Mutating a nanobody against an ABC transporter subunit

The target is the ABC transport system ATP-binding protein/lipoprotein-releasing system ATP-binding protein from Oceanotoga.

Target sequence: MMTETILKVKNLNFAYKKNIILKNINVHFQENQLYSIYGPSGSGKSTLLYLLGGLIKDKNKNIIKKDNLKVGFLFQTHNLIKELSIYENIKISQLIKNEDDDEKIYELLKEMGIYHIKNNYPDQISGGEAQRVSFIRTLIADTKIILCDEPTASLDTKNKEIIYNIISQYKKNKLIIIATHDENVKKYSDKTFNLIDGNLEEGG

Starting nanobody binder, numbered sequentially along its chain: QVQLQESGGGLVQAGGSLRLSCAASGNTSIIDAMGWYRQAPGKEREFVAGIKDDETKYADSVKGRFTISRDNAKNTVYLQMNSLKPEDTAVYYCAAVEGYTLLAYWGQGTQVTVSS

Folding the sequences together gives this model.
């Protein structure tokens, strides 16, 4: 089975009025891969990610996504609903697939080492636990493409490595892209790109 | 960014019917799926019905009695509840999930009480 390109970007330029953000981006992203886009704050990482995922409209159609594959985002802020338990926060994501399967939720919580918090509320868990819950939501939604925007920025070093290791274990049959300024992402990535002053280059 | 408002709850005799409505407002174009959940006293919220495009899903306990539908022109989802039983007594919550961000929204809930 050959690797398959899922996202193709050809000659992508992007600006907010006079403020040029991305400059002639050309890149192919394949399934079964964890990519990282590494760069300093303000380099355009989030803008590129949001264009790839469709949160920002690609006016000139420079981005070609295979079929209408579903995209899931993992953000720096976990965005859990404070009034709902961890279980309830995960359960609502099953609407995306029109599912009602508690055992799948329990299995994922166990795989992430956080089953013990299922009845807790977001203010009763650590930031690292909250990010694992947010990642479970993307797995429940079963999105083919997972785009992570600074998923570890608010975490200590130990929890950053836990999250990277977990995310890397779920790349089979998926495309995962992590945008971050944390160079430690490189050791978990199949391929790294550098984004500097709106220019995307292969890194190493 | 999205607000959900339930209505239509109330007190009804066993065997009766109620129709719940959930009106969505705000940036509704990003909503991918909507559904109904309920919470009886002392219990966790449980799934009742879901709708995504033209596909519907029901909890086993309500199949054949409840029908979910959607009016896209009004950004409103309905739950028609027939043959109501005392065990259907709960607060009913409308829920919505965005297709890309997976952010979720809940309404404030509407009380349904089924007397015997």

All structures and binding outcomes here are computed predictions, with no measurements behind them.

Does the binder attach better after Y100→I in CDR3? Yes, it is predicted to attach better. Y100 makes a backbone-to-backbone hydrogen bond with target F73. Isoleucine keeps that bond and adds contact with target L55 and F73, a nonpolar patch that plausibly suits its branched side chain. Binder K52 also gains a hydrogen bond to the backbone of target I96. This design becomes the reference, the best so far and the base for further mutations.

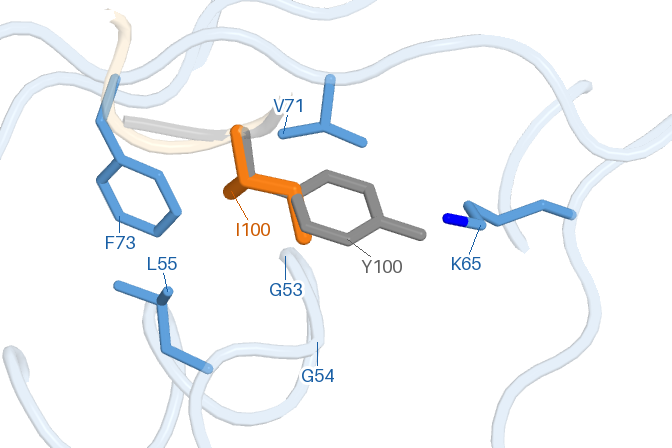
Y100→I near target L55, V71 and F73, with the old side chain gray, the new one orange and target residues blue. Throughout, dashed lines are the polar contacts of just the one model drawn; the discussion ignores those that don't recur across predictions.

Is K57→R/I100→Y a good idea or a bad idea for binding? A bad idea: predicted binding drops sharply, and the reference stays. Beforehand, binder K57 touches target N98 and binder I100 lies against target L55 and F73. The mutant cannot be placed reliably, so there are no new contacts to compare. Restoring tyrosine presumably gives back the earlier gain, but arginine's share of the loss is uncertain.

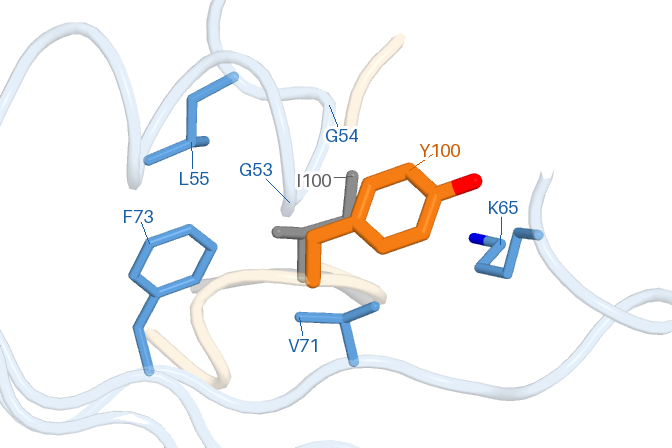
I100→Y near target L55, V71 and F73.

A quick check on D32→E/T101→V: gain, loss or wash? A predicted loss. Binder E32 keeps the aspartate's salt bridge to target K70 and its contact with target I96. Binder V101 still meets target L55 but trades F75 for F73. The backbone bond from binder I100 to target F73 disappears, as do contacts made by binder Y37 and K52. CDR3 may have shifted, though this round cannot separate the two mutations.

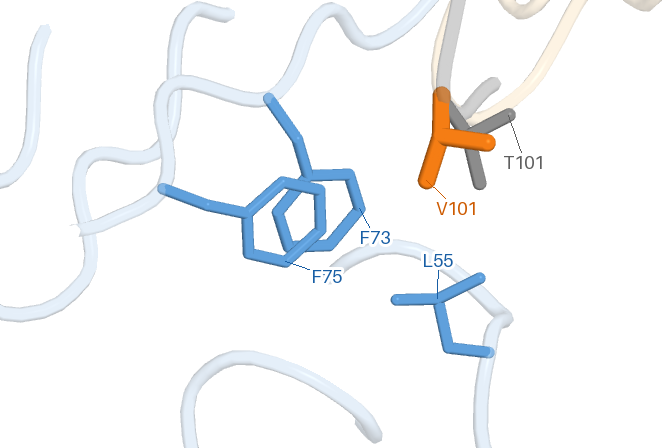
T101→V with target L55, F73 and F75.

Does K57→N in CDR2 leave binding better or worse than the reference? Far better, by prediction, and the mutation is carried forward. Where lysine only rests against target N98, asparagine forms a hydrogen bond to its backbone. A short amide seems to have the reach this loop calls for. The gain comes even though binder D32 loses its salt bridge to target K70 and binder R45 loses a hydrogen bond to target E88.

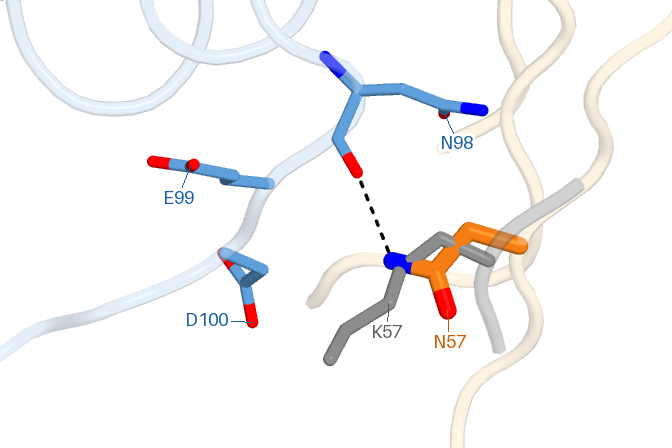
K57→N beside target N98, E99 and D100.

With D32→E alone, does the binder attach better than before? No, predicted binding is about the same, so the reference keeps D32. Both acids touch target I96 from CDR1, and the longer glutamate also reaches target K70 to form a salt bridge. That bridge brings no evident benefit, perhaps because pairing surface charges barely repays the cost of drawing them away from water.

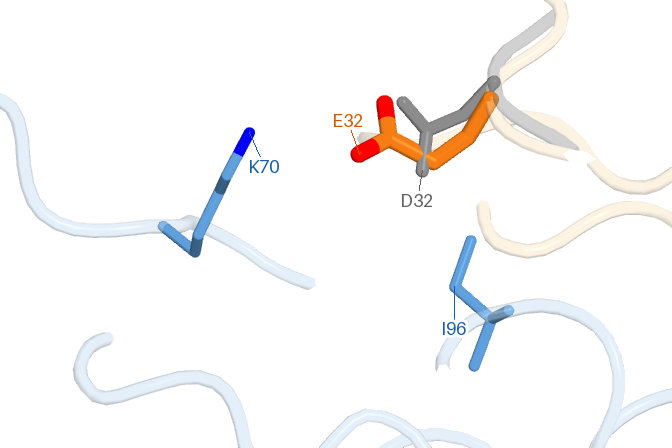
D32→E with target K70 and I96.

How about I100→N, good idea or bad? Bad, as modelled binding drops. Asparagine retains the backbone bond to target F73 and adds a hydrogen bond to the backbone of target G53, but gives up isoleucine's nonpolar contact with L55 and F73. Binder K52 also loses its bond to target I96. The new polar contact apparently does not make up for what is lost.

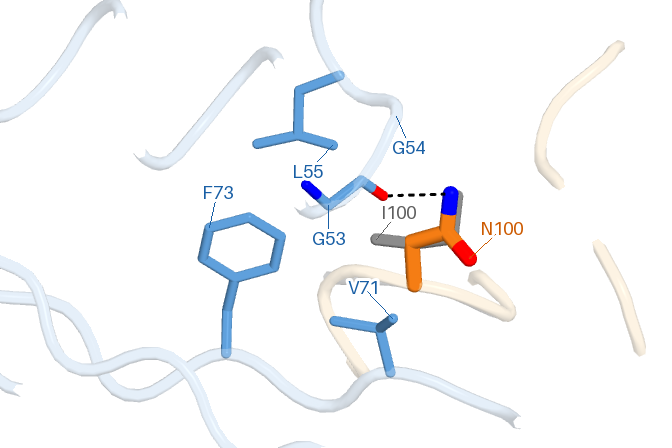
I100→N near target G53, L55 and F73.

Is K52→Q in CDR2 a gain, a loss or a wash? A large predicted loss. Lysine both leans on target I96 and hydrogen-bonds to its backbone, whereas glutamine keeps the contact without the bond. The backbone hydrogen bond from binder E55 to target N98 goes too, and binder F47 moves from target D100 to L95 and N98. This suggests that CDR2's hydrogen bonds help seat the binder on this stretch.

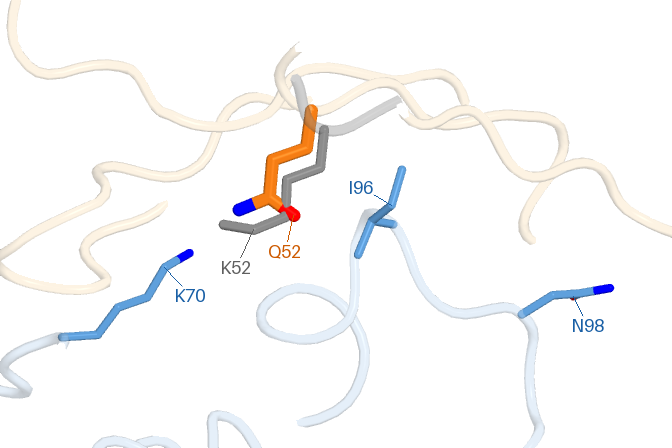
K52→Q with target K70, I96 and N98.

Is binding better or worse than the reference after I100→V/Y105→H? Worse, in the prediction. The smaller valine still touches target L55 and F73 but lacks the backbone bond to F73. Binder position 105 is peripheral either way: tyrosine grazes target I81 and I92, and histidine only I81. Binder E55 also loses its bond to target N98. The missing bonds may explain the drop, but neither mutation is tested alone.

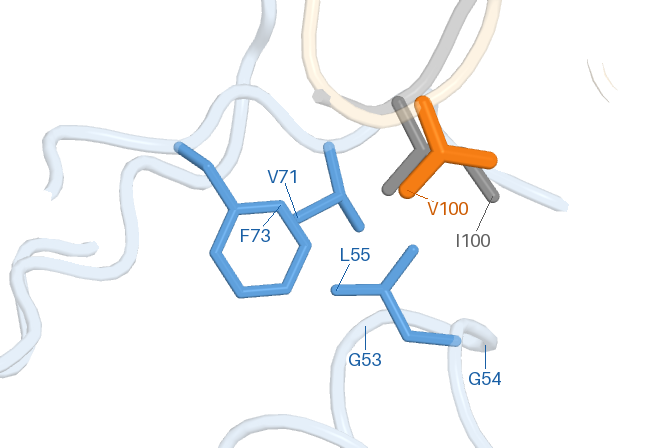
I100→V near target L55, V71 and F73.

Does A95→L make the binder attach better? No, it is expected to attach less well. Both side chains meet I92 on a target helix from the base of CDR3. With leucine, however, binder Y37 leaves target I92 for L84, and several other contacts rearrange. The added bulk probably displaces neighbours in a space that alanine already fills adequately.

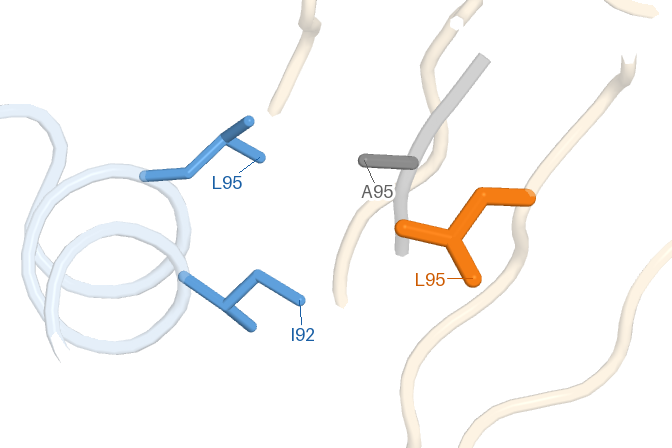
Binder A95→L with target I92 and L95.

Would D32→M be a good or a bad idea? A bad one, with a steep fall in predicted binding. Aspartate sits against target I96, while methionine finds no lasting contact with the target. A nonpolar neighbour therefore does not guarantee that a nonpolar replacement will engage it. Since glutamate is tolerated, this position may prefer an acidic, or at least polar, side chain.

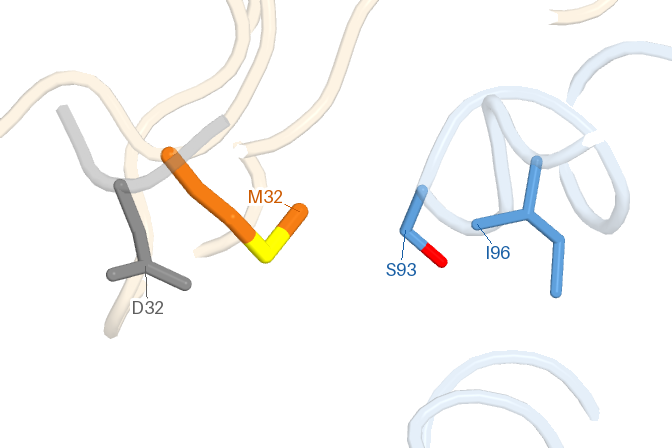
D32→M near target S93 and I96.

Gain, loss or wash for I100→D/L102→M? A heavy loss, as computed. In the reference, binder I100 covers target L55 and F73, and binder L102 nestles against target G72, T138 and A141. No dependable bound arrangement emerges for the mutant. A charge beside a nonpolar patch could be costly, as could replacing leucine with a more flexible chain, but the two effects cannot be told apart.

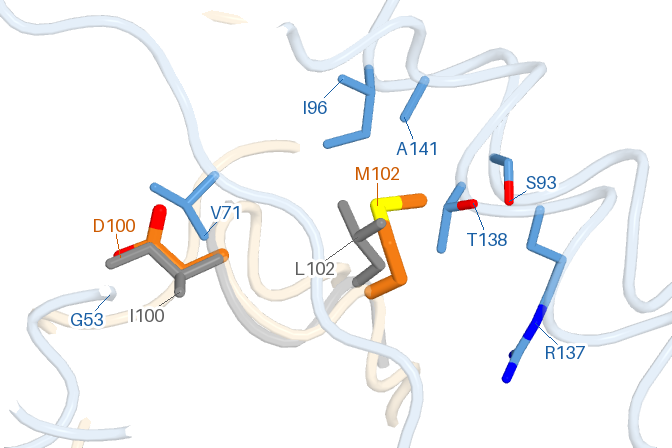
I100→D/L102→M near target G53, V71, T138 and A141.

Does A104→T leave the binder better or worse off than the reference? Far worse, by prediction. Alanine's methyl group touches target I92, and with threonine the binder's position on the target becomes uncertain. A branched, polar side chain may fit poorly so close to the helix, although there are no reliable new contacts to confirm this.

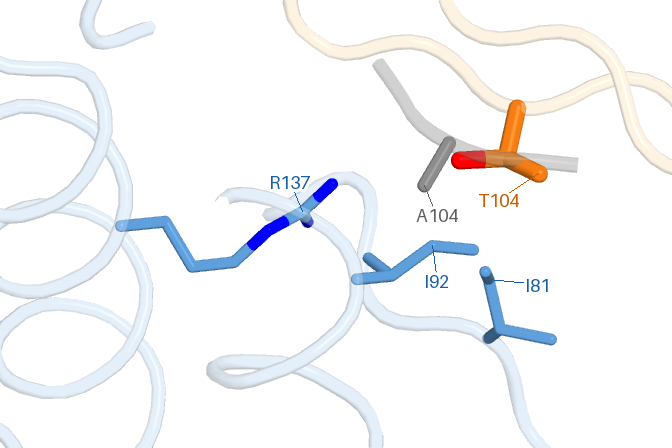
A104→T with target I81, I92 and R137.

After M34→Q in CDR1, does the binder attach better? No, it is predicted to attach much less well. Either residue only brushes target L95, so direct contact does not explain the result. Elsewhere, binder K52, E55 and I100 lose their hydrogen bonds to target I96, N98 and F73, respectively. This methionine usually points into a nanobody's core, so a polar replacement may unsettle the loops from beneath.

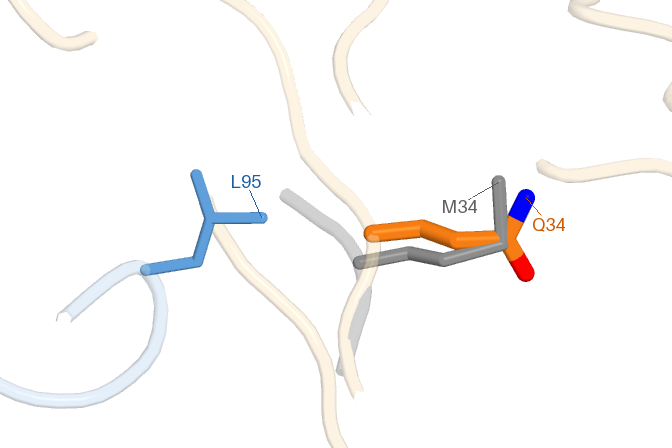
M34→Q near target L95.

Is D32→E/K52→N a good idea or a bad one? A good idea: predicted affinity rises, and the pair enters the reference. Binder E32 still touches target I96. Binder N52 loses lysine's nonpolar contact with I96 but keeps the hydrogen bond to its backbone, which glutamine lacks. Binder A33, N57 and V97 gain contacts with target I96, N98 and I92, respectively. Because D32→E alone changes little, the gain points to asparagine, at least alongside E32. Its shorter chain may let the surfaces settle closer.

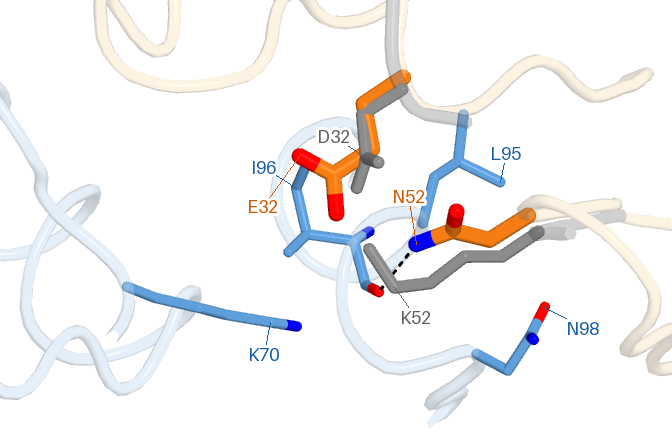
D32→E/K52→N with target K70, L95, I96 and N98.

A quick check on I100→W: gain, loss or wash? A large predicted loss, so isoleucine stays. Tryptophan preserves the contacts with target L55 and F73 and the backbone bond to F73, and binder L102 even gains a backbone hydrogen bond to target R137. These contacts do not account for the drop. Strain from fitting the large ring is one possibility, consistent with tyrosine also trailing isoleucine.

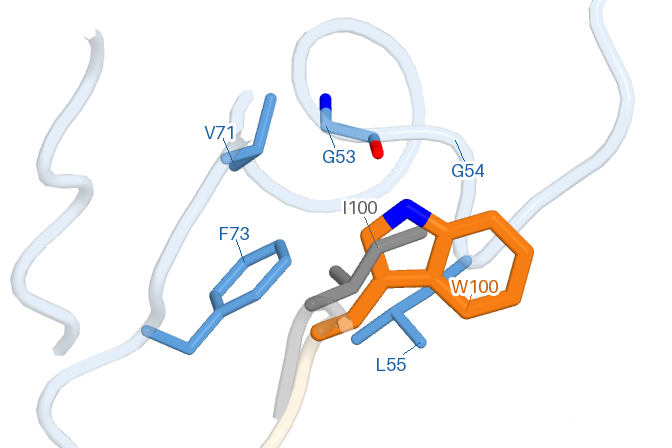
I100→W near target L55, V71 and F73.

The best design overall carries D32→E/K52→N/K57→N/Y100→I. It is predicted to bind far better than the start, and its interface is modelled with confidence.

Final sequence: QVQLQESGGGLVQAGGSLRLSCAASGNTSIIEAMGWYRQAPGKEREFVAGINDDETNYADSVKGRFTISRDNAKNTVYLQMNSLKPEDTAVYYCAAVEGITLLAYWGQGTQVTVSS

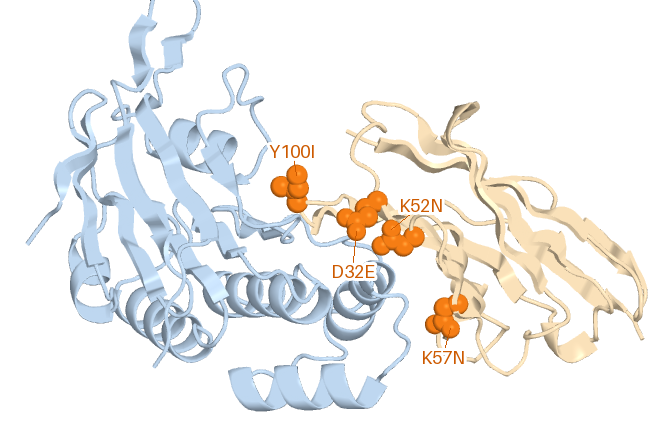
The final complex, with the target pale blue, the binder pale orange and side chains that differ from the start as orange spheres.

The predictions favor a binder that covers the target's nonpolar surface with closely sized side chains. Binder A33, Y37, A95, V97 and W106 meet the helix bearing target I92, L95 and I96, and alanine is preferred to the larger residues tried at binder positions 95 and 104. In CDR3, I100 combines contact with target L55 and F73 with a backbone bond to F73, while T101 reaches target F75 and L102 sits by target T138 and A141.

In CDR2, the predictions favor short hydrogen-bonding side chains, with N52 and N57 engaging the backbone of target I96 and N98. Either acid serves at binder position 32, and a salt bridge to target K70 appears dispensable. On the binder, they argue against large rings or polar side chains at 100, methionine at 32, and glutamine at 52 or in place of the probably buried M34.